The binding site on this ferredoxin poses a problem of mixed chemistry. Small nonpolar patches lie among aspartates and arginines, on helices and an adjoining loop, so a binder must cover the hydrophobic surface while accommodating both kinds of charge.

Target sequence: MTHVVTEACIACKHTDCVDVCPTDAFRAGKNMLVIDPDECIDCAVCVAECPVEAIYAEEDVPPDQQEYLQLNADLAPRWPVISRKKPALPEAEHWGAVRDKRAMLDPRAENEESDENQAA

Starting nanobody: EVQLVESGGGVVQPGGSLRLSCAASGFTSQISDMYWYRQAAGIERELIASITDDGSTHYVDSVKGRFTISRDNSENTMYLQMNSLRAEDTGLYYCATLLYENGRLVVVWGQGTLVTVSS

Backbone model:
């Protein structure tokens, strides 16, 4: 059993949940977090920490957001671990009130640059 | 293996239009999301437009109202209609797709097509 980051996180990335995760199961994309189901111990402490209520226990994921179960599992190996809270994205307050954000998802890892890699 | 090929780039004057194409080939599953990114010299690559398999779209503010993303699922091709082009639109334009293959989600990138907007 695991927990799932859903649509509400897209373009927000408050990251309050990251500091309370005992196994550092969160992974960071450009505009969303996901939970690695292989690292998650199903403790649920992150659920209450999300200001936009983006995180659900696997069995509680809304019917219209079931795709995020697989998206979390599949994106987690591609995205870097995030173990420490960071500032929310610049327009997080605006986007926290918006629904139907699936098209906004950026599949790139948080630190991804062009093919030439900018990280030295 | 899945390959993406962009085309339609070129040199155009400010105020002009271009239509980019991104053709997908070699895949064995349905393409889900498709994306356009652009990269200007010395700047990080940015996501500028996206379209899901059900046709939902998103645009960044700098292109909203000027660019239109569309897809033809029968040809597995995505388009970016770029109108009212400006000098700051100059850059290398990449398409990317998100697809599910062999039980795994994969992201496939094209090689890019150059757009130059200059007078």
């Amino acid at each position: 059993m695991t927990h799932v980051v859903t649509e509400a996180c897209i373009a927000c990335k408050h990251t309050d949940c990251v500091d309370v995760c005992p196994t550092d199961a969160f992974r960071a994309g450009k505009n969303m977090l996901v939970i690695d189901p292989d690292e998650c111990i199903d403790c649920a402490v992150c659920v209450a920490e999300c200001p936009v209520e983006a995180i659900y226990a696997e069995e509680d994921v809304p019917p219209d957001q079931q795709e995020y179960l697989q998206l979390n599992a599949d994106l987690a190996p591609r995205w870097p671990v995030i173990s420490r809270k960071k500032p929310a994205l610049p327009e997080a307050e605006h986007w926290g009130a918006v629904r139907d954000k699936r098209a906004m998802l950026d599949p790139r890892a948080e630190n991804e640059e062009s093919d030439e890699n900018q990280a030295a | 293996e899945v390959q993406l090929v962009e085309s339609g780039g070129g040199v155009v004057q400010p105020g002009g239009s271009l239509r980019l194409s991104c053709a997908a080939s070699g895949f064995t599953s349905q393409i889900s999301d498709m994306y356009w990114y652009r990269q200007a010299a010395g700047i990080e690559r940015e996501l500028i437009a996206s379209i899901t398999d059900d046709g939902s779209t998103h645009y960044v503010d700098s292109v909203k109202g000027r660019f239109t993303i569309s897809r033809d699922n029968s040809e597995n091709t995505m388009y970016l209609q770029m109108n009212s082009l400006r000098a700051e639109d100059t850059g290398l334009y990449y398409c990317a797709t998100l697809l599910y293959e062999n039980g795994r989600l994969v992201v496939v990138w094209g090689q890019g097509t150059l757009v130059t907007v200059s007078s």

All structures and binding outcomes were computed, not measured. Numbering is sequential along each chain and follows no antibody scheme.

Initially, binder Asp33 formed a salt bridge with target Arg102, and CDR2 covered target Ala103 and Met104. CDR3 reached target Asp74 and Leu75, while the framework met the target loop from Asp106 to Ser114.

## Trial 1: CDR1 and CDR2

Ser32→Asp/Tyr35→Met/Ser50→Ile ranked far lower than the starting design. Binder Tyr35 had rested on target Pro107, and binder Ser50 had hydrogen-bonded to the backbone of target Ala103, which an isoleucine side chain cannot do. No reliable complex emerged, and no single mutation could be blamed.

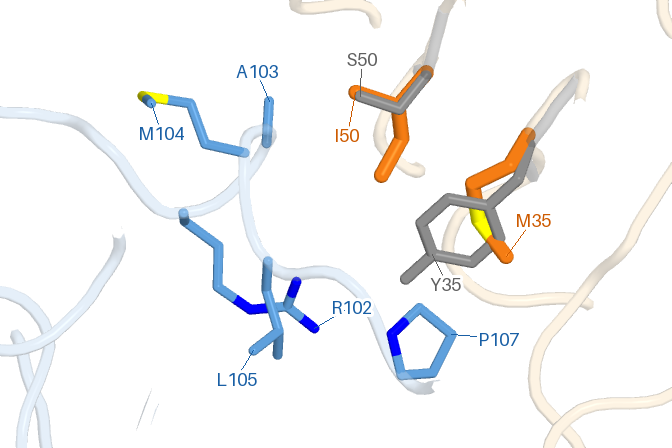
Ser50→Ile/Tyr35→Met overlaid on the earlier pose, with old side chains gray, new ones orange and target residues, including Ala103 and Pro107, blue. The close-ups each come from a single predicted structure, whose polar contacts are dashed; the text counts only contacts that most of the models share.

## Trial 2: Positions 104 and 107

Arg104→His/Val107→Asp ranked about level with the start and was not kept. Binder residue 107 exchanged contact with target Pro107 for a salt bridge to target Arg78, perhaps an even trade. Neither side chain at 104 steadily touched the target.

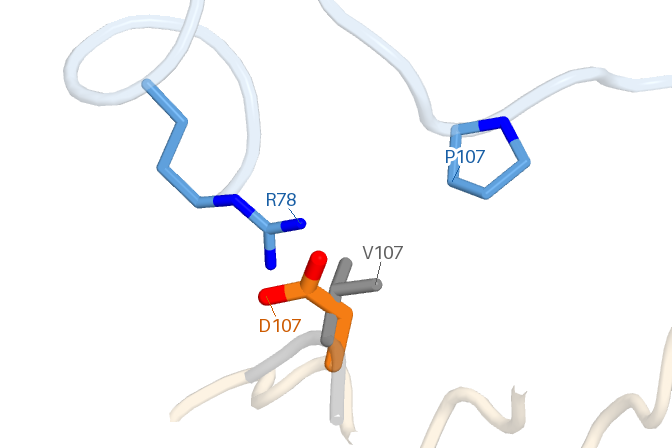
Val107→Asp with target Arg78 and Pro107.

## Trial 3: Position 107

Val107→Tyr was predicted to bind more weakly than the start. The ring retained contact with target Pro107 and added Arg78, so local contacts did not explain the loss. Elsewhere, binder Asp61 approached target Glu91, a possible repulsion.

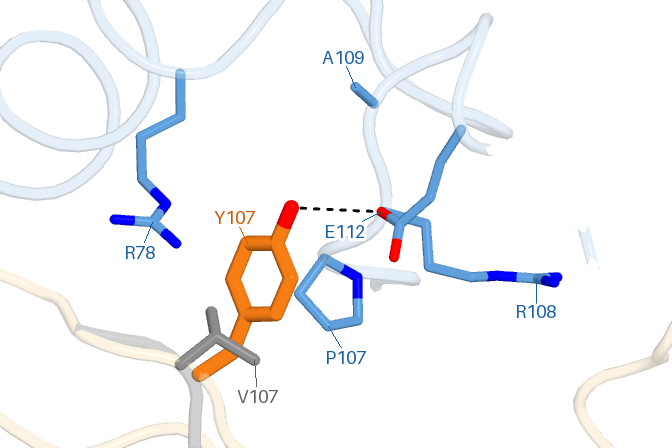
Val107→Tyr with target Arg78, Pro107 and Arg108.

## Trial 4: Arginine at 105

With Leu105→Arg, the design ranked far lower. The binder's leucine had lain against target Asp74 and Leu75, whereas the variant could not be placed confidently. A long, charged side chain probably suited this patch poorly despite the nearby aspartate.

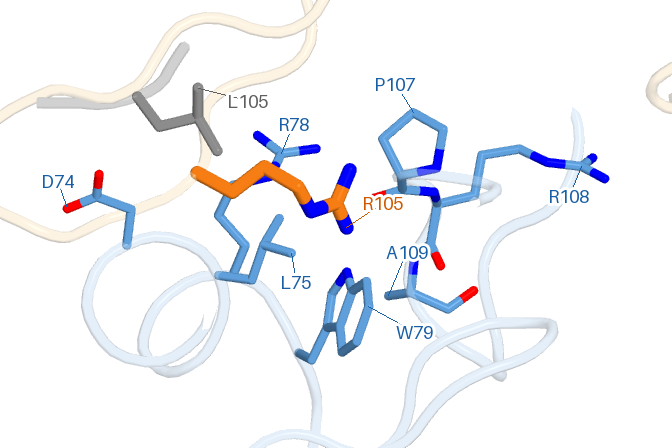
Leu105→Arg overlaid on the earlier pose, with target Asp74, Leu75 and Arg78.

## Trial 5: Asparagine at 105

Leu105→Asn was predicted to bind far more weakly, with no dependable pose. Asparagine is near leucine in size but polar, suggesting that the contact with target Leu75 relied on hydrophobicity.

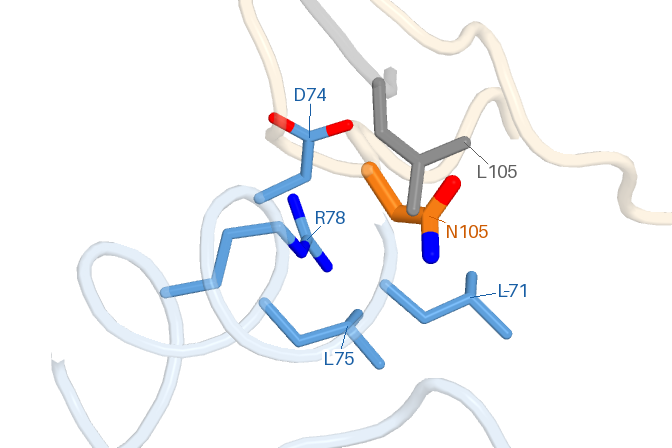
Leu105→Asn overlaid on the earlier pose, with target Asp74 and Leu75.

## Trial 6: CDR1 and CDR3

Tyr35→Phe/Gly103→Ser/Leu105→Pro ranked far lower than the start and gave no convincing complex. Proline removed the leucine that met target Leu75, and both CDR3 mutations restrict the backbone, but their effects could not be separated.

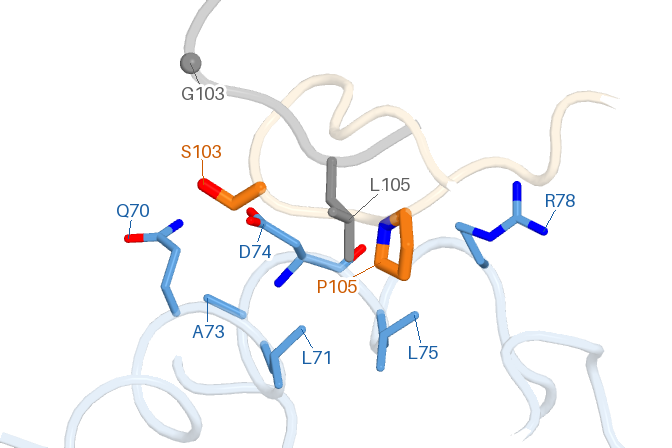
Leu105→Pro/Gly103→Ser overlaid on the earlier pose, with target Asp74 and Leu75.

## Trial 7: Positions 54 and 58

Asp54→Ser/His58→Tyr ranked higher and became the best design so far. Tyrosine covered target Ala103 and Met104 as histidine had, perhaps more fully with its larger ring. Binder residue 54 made no lasting contact in either form, though removing its charge may have mattered.

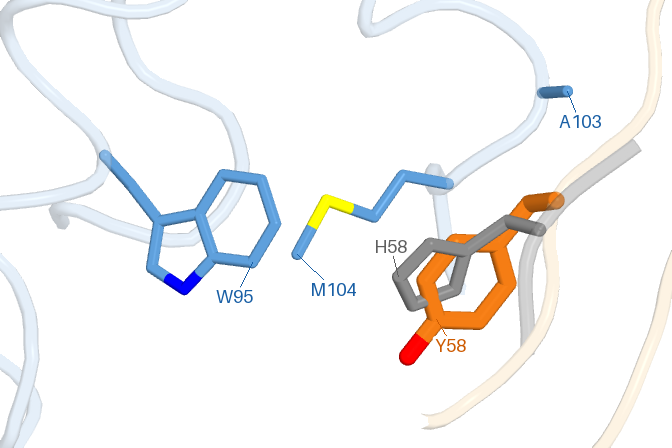
His58→Tyr with target Trp95, Ala103 and Met104.

## Trial 8: Positions 34, 56 and 101

Met34→Val/Ser56→Thr/Glu101→Val left predicted binding essentially unchanged and was set aside. Binder residues 34 and 101 stayed off the interface, and threonine at 56 only grazed target Ala103, as serine had.

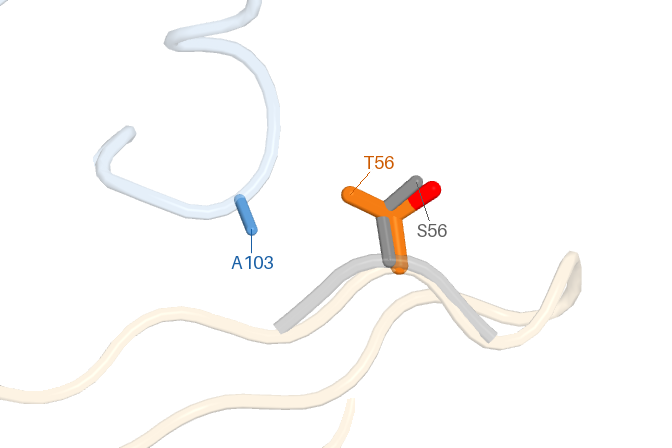
Ser56→Thr with target Ala103.

## Trial 9: Position 52

Thr52→Ile was predicted to bind more tightly and was carried forward. Threonine had contacted target Ala103, and isoleucine reached target Arg102 as well. The larger nonpolar side chain plausibly suited alanine's methyl group and arginine's hydrocarbon stem.

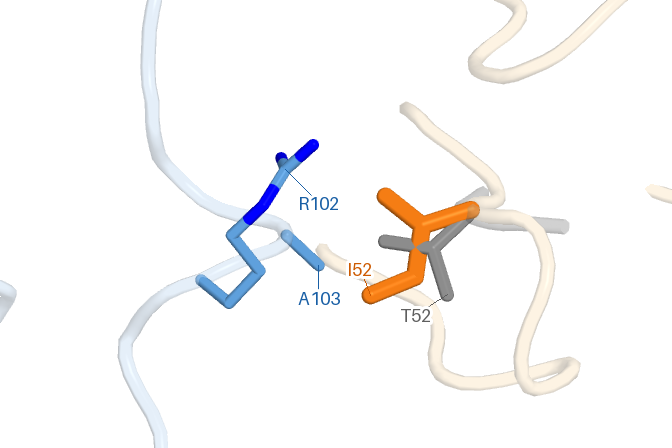
Thr52→Ile with target Arg102 and Ala103.

## Trial 10: Positions 33, 105 and 106

Asp33→Tyr/Leu105→His/Val106→Asn ranked far lower than the best design so far, and its pose was uncertain. It removed both the carboxylate paired with target Arg102 and the leucine against target Leu75. Either loss could have contributed.

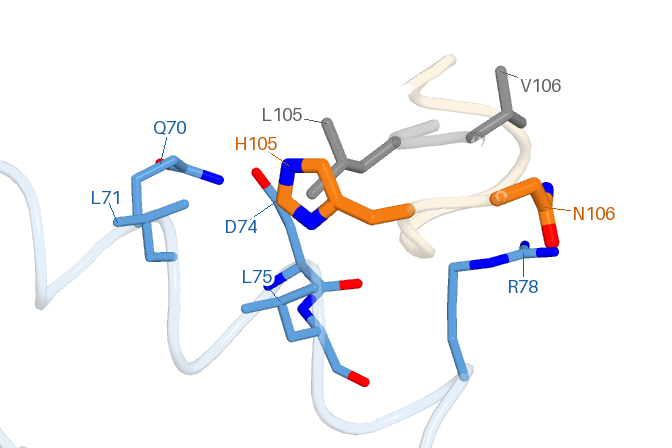
Leu105→His/Val106→Asn overlaid on the earlier pose, with target Asp74, Leu75 and Arg78.

## Trial 11: Positions 35 and 52

Tyr35→Thr/Ile52→Trp was predicted to bind far more weakly. Threonine removed the ring against target Pro107, while tryptophan may have crowded target Arg102 and Ala103. Without a trustworthy pose, both explanations remained tentative.

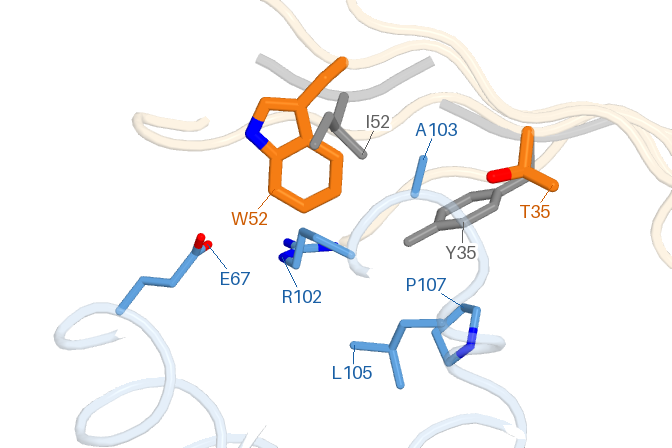
Ile52→Trp/Tyr35→Thr overlaid on the earlier pose, with target Arg102, Ala103 and Pro107.

## Trial 12: Positions 35 and 104

Tyr35→Phe/Arg104→Ile ranked about the same and was not adopted. Phenylalanine preserved the contact with target Pro107, suggesting that tyrosine's hydroxyl was dispensable. Isoleucine at 104 merely brushed target Arg78, where arginine had made no steady contact.

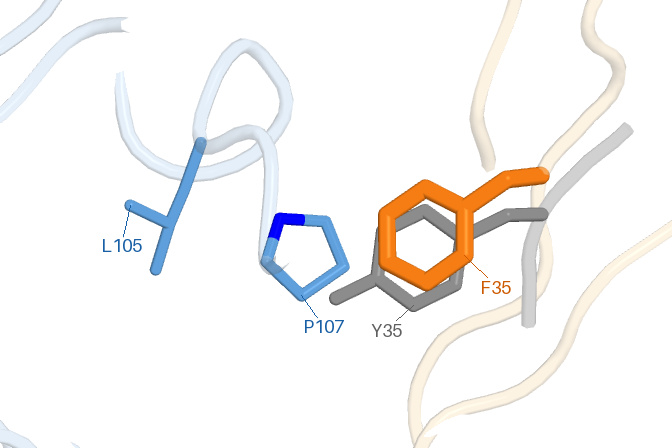
Tyr35→Phe with target Leu105 and Pro107.

## Trial 13: Positions 29 and 32

With Ser29→Phe/Ser32→Leu, the design ranked higher, and both mutations were kept. Neither serine had consistently engaged the target. Binder Leu32 now lightly touched target Leu71 and Arg102, while binder Phe29 stayed clear. Such marginal contacts did not fully explain the gain.

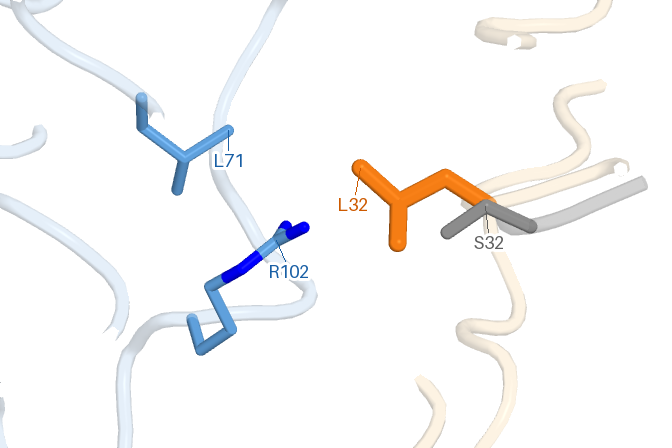
Ser32→Leu with target Leu71 and Arg102.

## Trial 14: Positions 35, 57 and 58

Tyr35→Phe/Thr57→Tyr/Tyr58→Phe made no appreciable difference to the ranking and was dropped. The phenylalanines maintained the contacts with target Pro107, Ala103 and Met104, so the rings apparently mattered more than the hydroxyls. Binder residue 57 still only skimmed target Ala103.

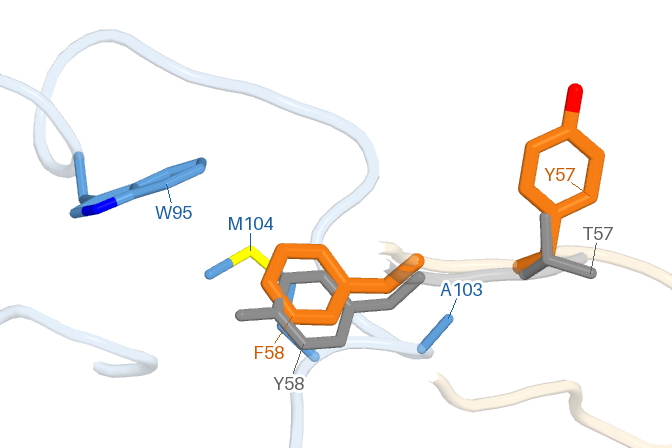
Tyr58→Phe/Thr57→Tyr with target Trp95, Ala103 and Met104.

## Trial 15: Positions 56, 100 and 106

Ser56→Asp/Tyr100→Phe/Val106→Glu was predicted to bind more weakly. Binder residue 100 lost its hydrogen bond to target Asp74 and met target Gln70 instead, while binder Leu105 moved from target Leu75 to Leu71. These changes may have outweighed a new salt bridge between binder Glu106 and target Arg78. Binder residue 56 remained peripheral.

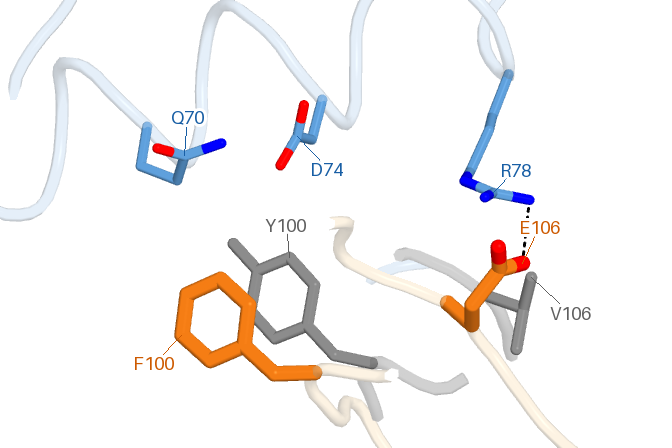
Tyr100→Phe/Val106→Glu with target Gln70, Asp74 and Arg78.

## Trial 16: Positions 35 and 105

Tyr35→Phe/Leu105→Phe ranked far lower. Binder residue 105 left target Leu75 for Gln70 and Leu71, and its backbone hydrogen bond switched from target Arg78 to Asp74. Binder Tyr100 lost its hold on that aspartate. Since binder Phe35 still met target Pro107 and had been tolerated before, the bulkier ring at 105 was the likely cause.

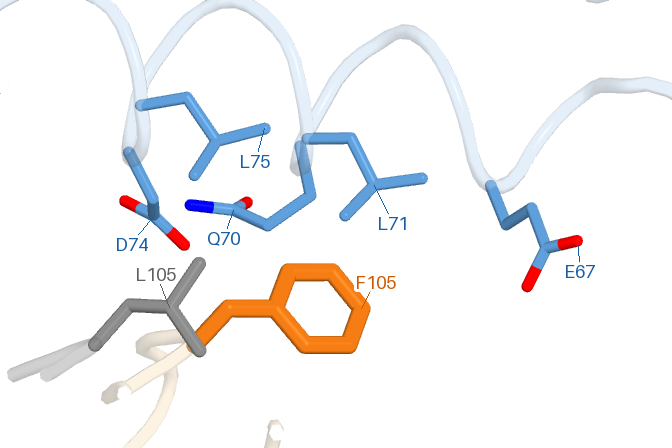
Leu105→Phe with target Gln70, Leu71, Asp74 and Leu75.

## Trial 17: Positions 35 and 56

For Tyr35→Arg/Ser56→Leu, much weaker binding was predicted, with no reliable pose. Binder Ser56 had scarcely reached target Ala103, so replacing the ring against target Pro107 with a flexible cation seemed the likelier problem.

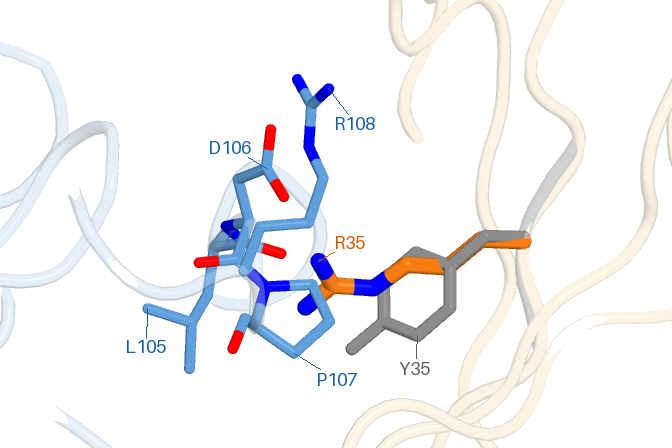
Tyr35→Arg overlaid on the earlier pose, with target Asp106, Pro107 and Arg108.

## Trial 18: Positions 56 and 105

Ser56→Phe/Leu105→Tyr ranked far lower, and the pose shifted. Binder Phe56 met target Asp100. Like phenylalanine before it, binder Tyr105 left target Leu75 and Arg78 to lie along Gln70, Leu71 and Asp74, and binder Tyr100 again lost target Asp74. The repeated pattern suggested that a ring at 105 displaced CDR3.

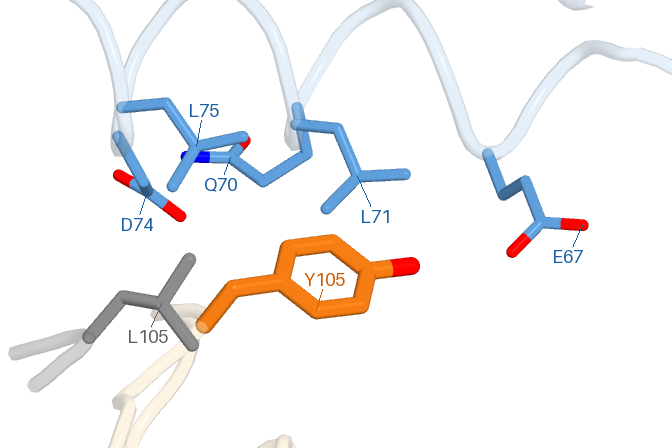
Leu105→Tyr with target Gln70, Leu71, Asp74 and Leu75.

## Trial 19: Positions 99, 101 and 106

Leu99→Thr/Glu101→Ile/Val106→Trp was predicted to bind more tightly and was retained. Valine had only grazed target Arg78, whereas tryptophan lay against it, and a broad indole ring generally pairs well with arginine. Binder residues 99 and 101 had no steady contacts before or after, but could have contributed indirectly.

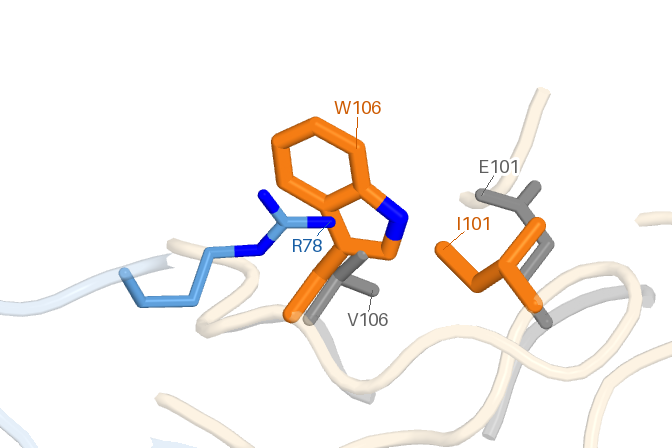
Val106→Trp/Glu101→Ile with target Arg78.

## The resulting design

The best design overall came from trial 19 and ranked far higher than the start, with a confidently predicted interface. It carried Ser29→Phe/Ser32→Leu/Thr52→Ile/Asp54→Ser/His58→Tyr/Leu99→Thr/Glu101→Ile/Val106→Trp.

Final sequence: EVQLVESGGGVVQPGGSLRLSCAASGFTFQILDMYWYRQAAGIERELIASIIDSGSTYYVDSVKGRFTISRDNSENTMYLQMNSLRAEDTGLYYCATLTYINGRLWVVWGQGTLVTVSS

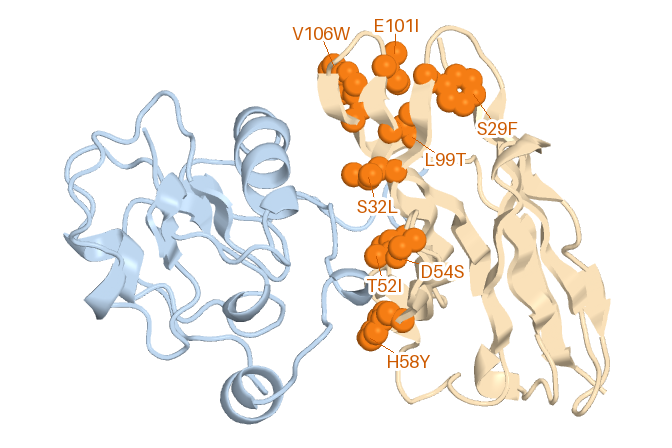
The final complex, with the target pale blue, the binder pale orange and side chains that differ from the start as orange spheres.

## What this target wants

The predictions favored leucine at binder position 105, against target Asp74 and Leu75, with binder Tyr100 hydrogen-bonded to that aspartate. They also favored aromatic rings at 35 and 58, over target Pro107 and Ala103/Met104 respectively, and isoleucine at 52, the only gain isolated by a single mutation. Tryptophan at 106, beside target Arg78, and leucine at 32 were supported only in combinations.

The favored designs kept binder Asp33 paired with target Arg102, binder Ser50 bonded to the target backbone, and the framework against the target loop, although none of these was tested alone.

The predictions argued most strongly against replacing binder Leu105, since every variant that did so ranked far lower. They also disfavored tyrosine at 107 and combinations that removed the ring at 35. Variants with new salt bridges to target Arg78 brought no predicted gain, whereas those ranking higher tended to add nonpolar surface around existing contacts while leaving those contacts intact.